# Trying side-chain swaps in a nanobody against a PTS EIIA component

The target was the ascorbate-specific PTS system EIIA component from Coriobacteriia.

Target sequence: MLKDLLTTDLVSIGAHAEDWREAVRVAGGLLERAGKCDSSYTDAMIASVEKFGPYMVLEEGIAMPHAQSDGNVSEPGICVVTLAEPVKFGHEEFDPVRVLIGICAPDPKAHLAALSELSVIFECEDVVDRLCACKSAEEVLATIEALL

Starting nanobody, numbered sequentially along the chain: QVQLQESGGGLVQAGGSLRLSCAASERSIINLIIGWFRQGPGKEREFAAAITRNGDGTYYADSVKGRFTISRDNDKNTVYLQMNSLKPDDTAVYYCAAMLFFYEDYLSKPEGYLYWGQGTQVTVSS

Predicted structure:
Amino acid sequence: MLKDLLTTDLVSIGAHAEDWREAVRVAGGLLERAGKCDSSYTDAMIASVEKFGPYMVLEEGIAMPHAQSDGNVSEPGICVVTLAEPVKFGHEEFDPVRVLIGICAPDPKAHLAALSELSVIFECEDVVDRLCACKSAEEVLATIEALL
Amino acid sequence: QVQLQESGGGLVQAGGSLRLSCAASERSIINLIIGWFRQGPGKEREFAAAITRNGDGTYYADSVKGRFTISRDNDKNTVYLQMNSLKPDDTAVYYCAAMLFFYEDYLSKPEGYLYWGQGTQVTVSS
């Protein structure tokens, strides 16, 4: 399951970002440093928001950054970022964002499967509060595991 | 989880109009991309139209461009497909479907859509 890919090095707690682009780069950076993708995948996530709007903001306070891969993702990956200060993505209803759950996969079918598995997270009304209350990466991992 | 229910199908003469509705429950459609697919007798399911989450983008199969209009009413949690100048070839079961995570290359592909309605029959008589 995709939750088994989440390790402590894929978690950032209390991250600082001045705007949504920086927030997405924090999430993308975790995936990049773990060897899951290169920076062009992070650029693609940003470019998609610029072209299509804040499609990744799925519920109150939570975004799930993702993009179509184009040879820039070598392994499936998931990361979790909690933000020190909420960040606006420009979403009419669900701004500001406090939590990002970033996802990459090497092909579209794997992406859709992974997103399907994770969709239950955004149906949990208190998920944002629970994740933002975590004080360690281990607590984040436990929280995600309990939801999946 | 979202449940989708199509309505508005029926029998109509060629040249006529119908408006299909896709009503969602259990979840707001504001974050969903909604597509309409159709399956005619002896044919494979094919894309008809899609609308993005914010309604900024609408997409149509070549066979329906200029005749069909997709729209959304987030307050009623409903997407509409206005079908004008109907032809016998438009006879099909029409399905609405929801894409949760946006993938532009998958807008016209059933694989991109996670949730599906049960379909509504449209029959166009000559």

All structures and binding outcomes here were predicted from modeled complexes rather than measured.

## R27T/Y103H

The short version for R27T/Y103H: likely worse binding. The binder's R27, in CDR1, had formed a salt bridge with target E59, and its Y103, in CDR3, had rested against target H66 and Q68. Threonine removed the charge and histidine shrank the ring, but the mutant could not be placed reliably, so the cause stayed uncertain.

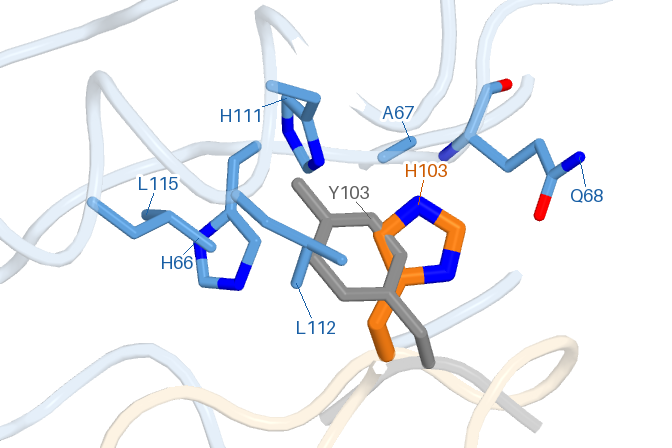
Y103H near target H66 and Q68, with the old side chain gray, the new one orange and target residues blue. Dashes in these pictures mark polar contacts in a single prediction; some don't hold up in repeat predictions, and the text doesn't count them.

## N54D/F102L/Y106T

Relative to the starting design, N54D/F102L/Y106T weakened the predicted association. In CDR3, F102 had lain against target F52 and Y55, and Y106 against target P108 and L112, while N54 in CDR2 had no stable partner. No dependable pose emerged; losing both aromatic rings plausibly cost hydrophobic contact.

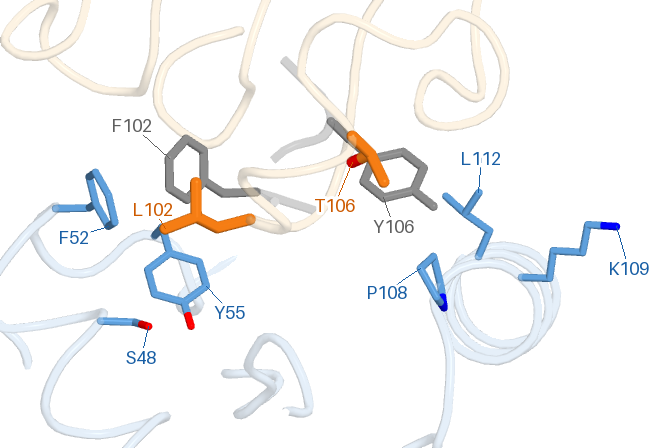
F102L and Y106T near target F52, Y55, P108 and L112.

## G112R/L114F

With G112R/L114F, the complex was expected to form less readily. In CDR3, G112 had made no lasting contact and L114 had only grazed target S116. Both swaps added bulk, but the mutant's placement was unresolved, and the old contacts did not explain the loss.

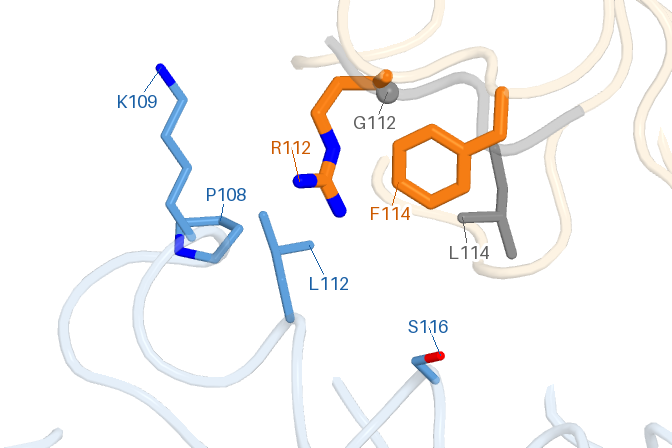
G112R and L114F near target P108, K109, L112 and S116.

## F101L/F102Y

Once F101L/F102Y was made, predicted recognition continued about the same. Leucine at CDR3 position 101 kept phenylalanine's contacts with target M64, H66 and L115, but not L58. The binder's Y102 held target F52, left Y55 and hydrogen-bonded through its backbone to H66. These conservative swaps seemed tolerable, but the starting nanobody remained the best design so far.

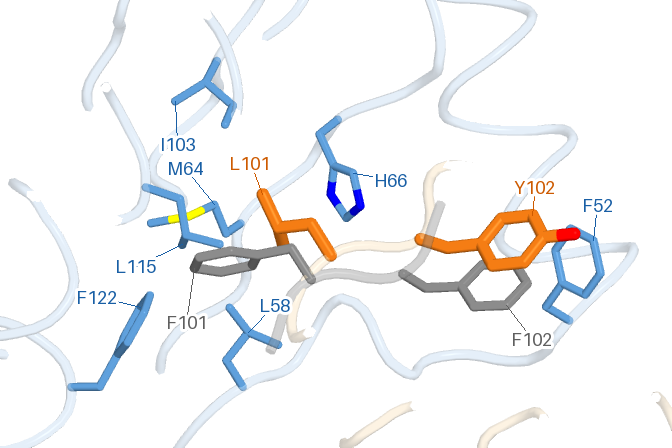
F101L and F102Y near target F52, M64, H66 and L115.

## R27V/L100M

As modeled, R27V/L100M was a non-event for binding. The binder's V27 gave up the salt bridge to target E59 and merely brushed E123. In CDR3, the longer M100 kept target F122 and added S119. Either the bridge mattered little or the added contact offset it; neither swap was kept.

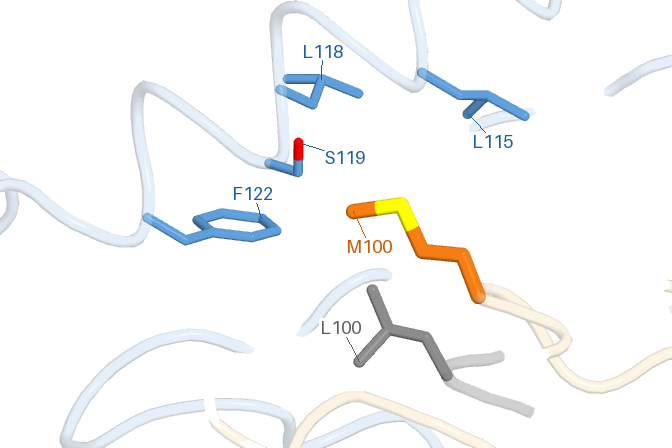
L100M near target S119 and F122.

## Y103D/E104S

The Y103D/E104S mutant was predicted to lose affinity. The binder's Y103 had covered target H66 and Q68, while its E104 had touched target F52 and made a backbone hydrogen bond to Q68. The shorter replacements may have left that surface uncovered, though no trustworthy pose was available to check.

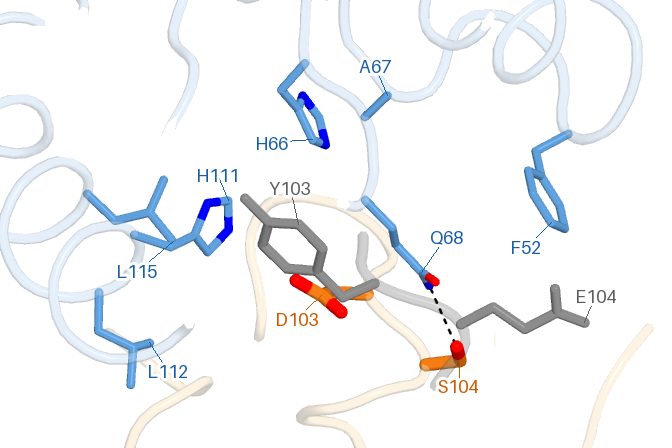
Y103D and E104S near target F52, H66 and Q68.

## I30L/F101R/F102Y

The short version for I30L/F101R/F102Y: likely far worse binding. The mutant had no convincing placement. In CDR1, I30 had touched target E93, and F102Y had already been tolerated alongside F101L. The main suspect was the binder's R101, which would bring a charge among target L58, M64 and L115, where burying it should be costly.

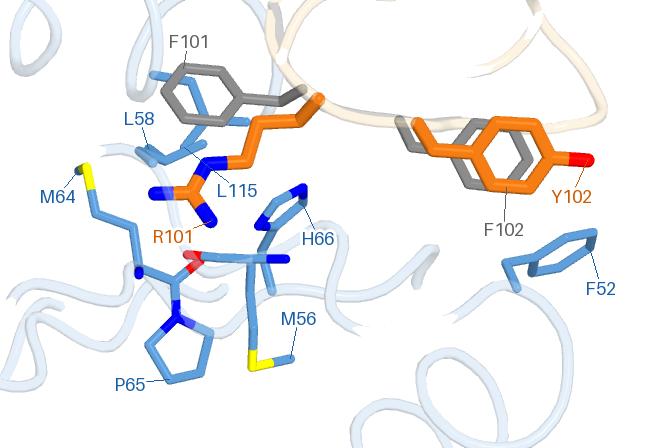
F101R and F102Y laid onto the earlier design's pose, near target F52, L58, M64 and L115.

## D105L/G112Q

Relative to the best design so far, D105L/G112Q left the predicted association essentially unaltered. In CDR3, L105 still touched target Q68 but lacked aspartate's hydrogen bonds to it, while Q112 newly reached target P108. Loss and gain may have canceled, and the swaps were not retained.

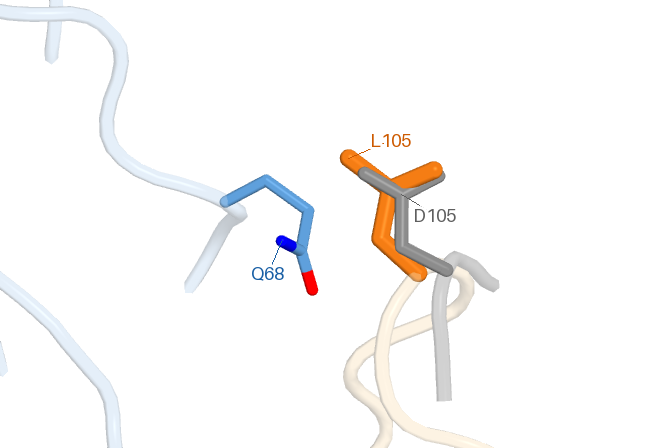
D105L beside target Q68.

## N54A/L100I/Y106P

With N54A/L100I/Y106P, the complex was expected to form less readily. The binder's N54 had been unengaged, its L100 had met target F122, and its Y106 had met target P108 and L112. Proline removed a ring and may have constrained CDR3, but the pose was too uncertain to assign blame.

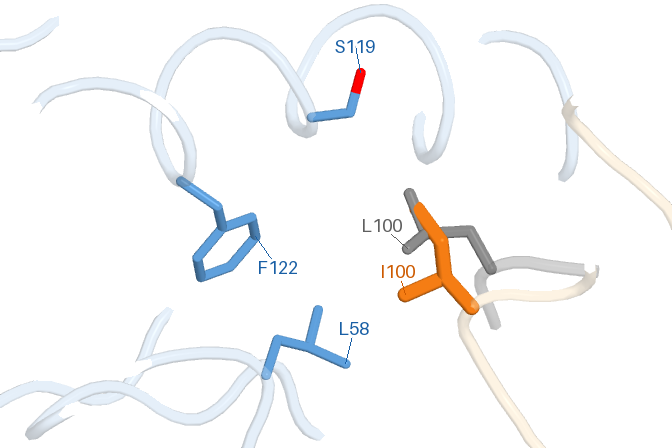
L100I near target L58, S119 and F122.

## I30R/N31L/F101L

Once I30R/N31L/F101L was made, predicted recognition improved, giving a new best design so far. The binder shifted, and R30 turned a simple contact with target E93 into a salt bridge. In CDR1, L31 kept target F94, lost L58 and asparagine's hydrogen bond to H91, and reached E59. The binder's L101 exchanged target L58 for I103 while holding M64, H66 and L115. Charge pairing and hydrophobic fit may both have helped, though no swap was isolated.

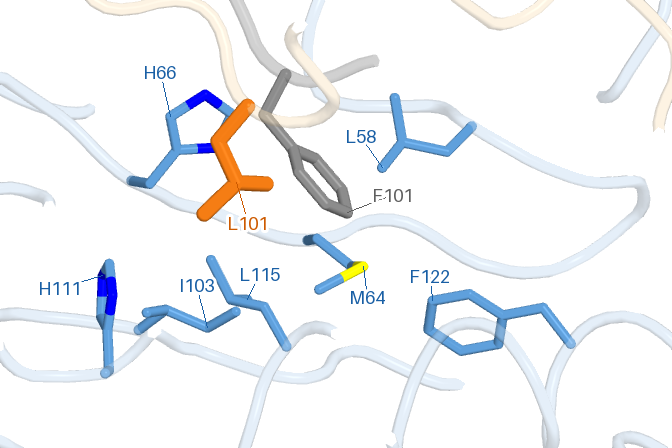
F101L near target M64, H66, I103 and L115.

## R27H/Y106D

As modeled, R27H/Y106D was a loss for binding. The binder moved, and position 27 went from skimming target V120, F122 and E123 to touching S116. Its D106 lost tyrosine's contact with target P108, and its E104 lost the backbone bond to target Q68. A small charged group was probably a poor substitute for a ring against proline.

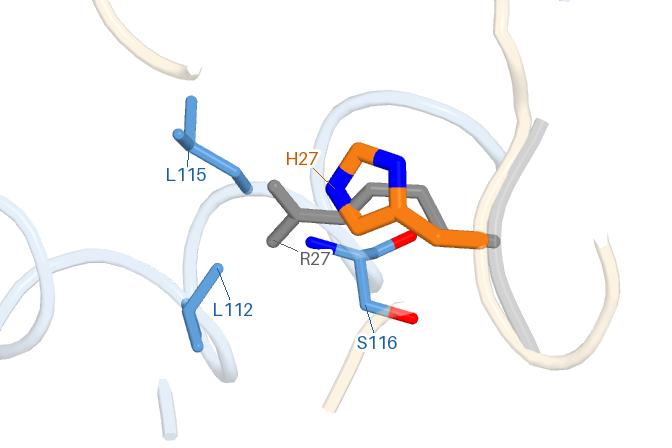
R27H near target L112, L115 and S116, with the old binder laid onto the new pose.

## R53W/L100Y

The R53W/L100Y mutant was predicted to gain a great deal of affinity and became the best design so far. In CDR2, R53 had only grazed target Y55 and L58, whereas W53 settled against both and H66. The binder's Y100 left target L58 for the helical L112, L115 and S116. In the shifted pose, its N54 also met target F94, and its D56 hydrogen-bonded to target H91. The broad rings probably covered these largely hydrophobic surfaces better, though their shares could not be separated.

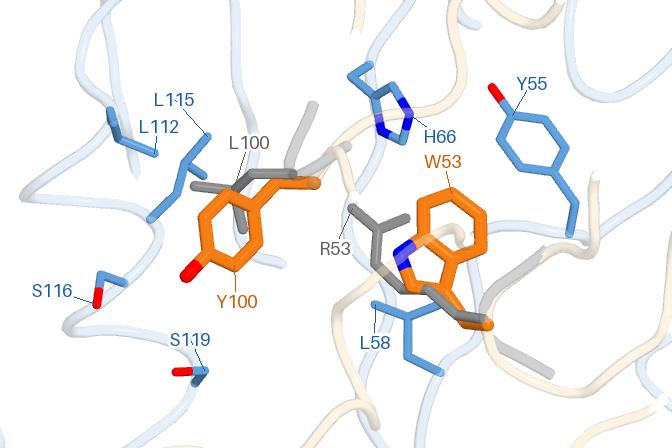
R53W and L100Y near target Y55, L58, H66, L112 and L115, with the old binder laid onto the new pose.

## S28R/L31H/W53K

The short version for S28R/L31H/W53K: likely far worse binding. In CDR1, R28 lost serine's backbone bond to target E123, and H31 traded target L58, S119 and F122 for F94. The binder's K53 abandoned tryptophan's patch and only brushed target H91 as the pose moved. Like arginine before it, lysine seemed a poor match for that patch.

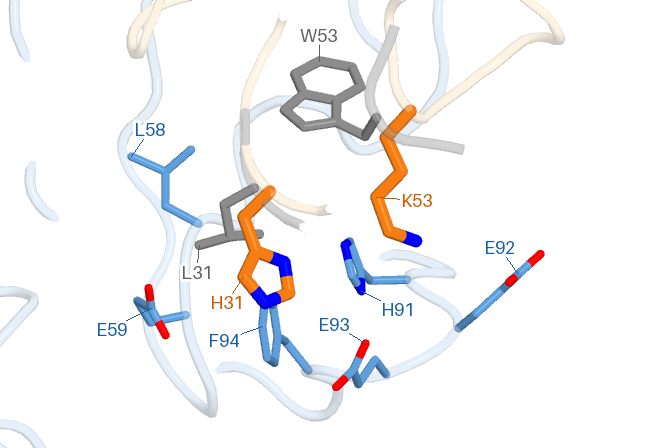
L31H and W53K near target L58, H91 and F94, with the old binder laid onto the new pose.

## I33L/F102L

Relative to the best design so far, I33L/F102L greatly weakened the predicted association. CDR1 position 33 had no stable target contact either way. The binder's L102 kept target F52 but lost Y55 and the backbone bond to H66, and the binder shifted, loosening CDR2's hold. The missing ring may have been responsible, or L33 may have reshaped the loops indirectly.

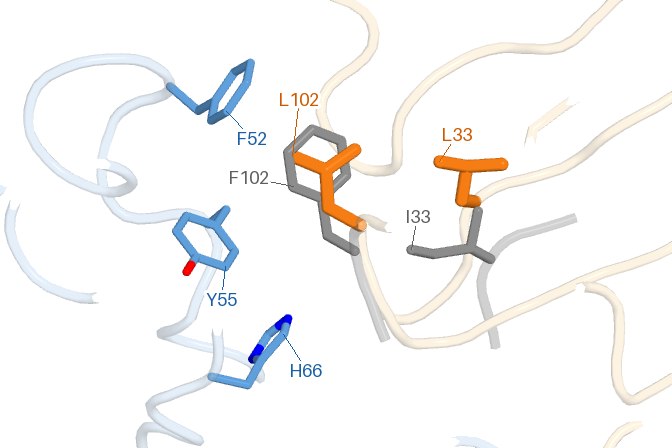
F102L and I33L, with target F52, Y55 and H66.

## G57L/G112A

With G57L/G112A, the complex was expected to form more readily, and this mutant became the best design so far. In CDR2, L57 reached target F52 and Y55, where glycine had made no lasting contact. The binder's A112 firmed up a glancing contact with target P108, and its E111 gained a backbone bond to target K109. Both swaps plausibly added nonpolar surface where there was room.

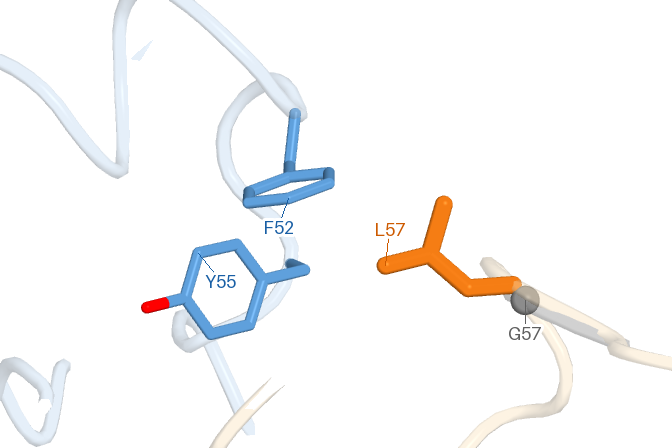
G57L beside target F52 and Y55.

## L32P/F102L

Once L32P/F102L was made, predicted recognition deteriorated. In CDR1, P32 gained contacts with target Y55 and L58, and the binder's L102 kept phenylalanine's partners. However, the pose shifted, detaching the binder's R27 and S28 from target V120 and E123. Proline may have bent CDR1 unfavorably, so new contacts were no guarantee of improvement.

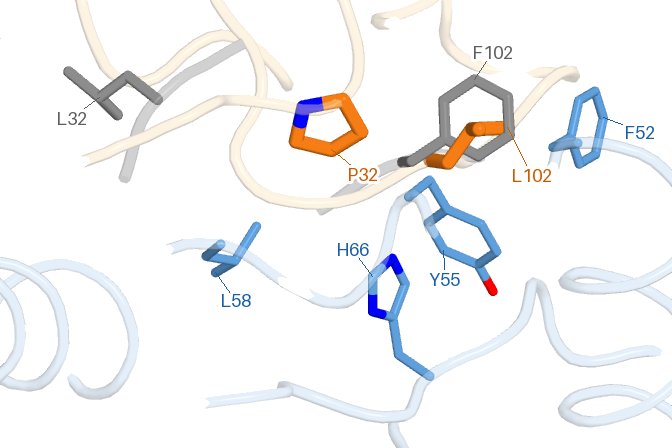
F102L and L32P near target F52, Y55, L58 and H66.

## L101F/F102L/K109D

As modeled, L101F/F102L/K109D was a large loss for binding. The binder's F101 added target M64, but its L102 lost target Y55 and its S28 let go of target E123. CDR3 position 109 reversed charge without any stable contact. These changes only partly explained so large a drop. Every mutant carrying F102L fared worse, although that swap was never tested alone.

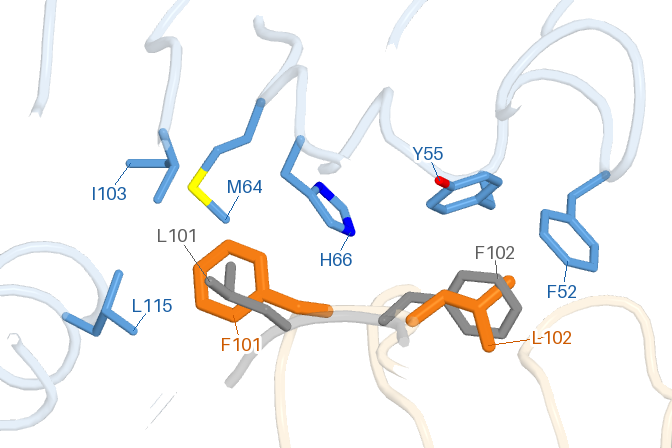
L101F and F102L near target F52, Y55, M64 and L115.

## What the target wants from a binder

The best design overall carried I30R/N31L/R53W/G57L/L100Y/F101L/G112A. It had a confidently modeled interface and was predicted to bind far better than the start.

Final nanobody: QVQLQESGGGLVQAGGSLRLSCAASERSIRLLIIGWFRQGPGKEREFAAAITWNGDLTYYADSVKGRFTISRDNDKNTVYLQMNSLKPDDTAVYYCAAMYLFYEDYLSKPEAYLYWGQGTQVTVSS

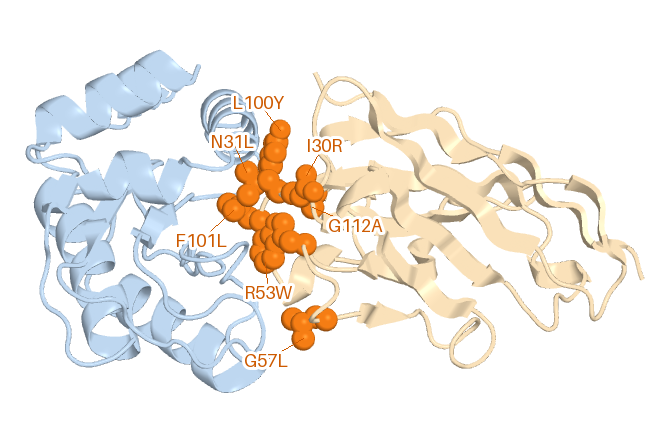
The whole final complex, target pale blue and binder pale orange, with side chains that differ from the start as orange spheres.

The predictions favored hydrophobic coverage by CDR2 and CDR3. Binder W53, L57 and an aromatic ring at 102 surrounded target Y55 and its neighbors F52 and L58. Binder Y100 and L101 covered the area around target L115, L31 met target L118 and F122, and Y103, Y106 and the small A112 lay against target P108.

Polar contacts complemented this core: binder S28 with target E123, D56 with H91, E104 with K51, and D105 with Q68. The salt bridge from binder R30 did not persist in the final model.

The predictions argued against charged side chains at binder positions 53 and 101, removing the rings at 102, 103 or 106, and proline at 32 or 106. Because the swaps always came in groups, these were inferred preferences rather than individually established effects.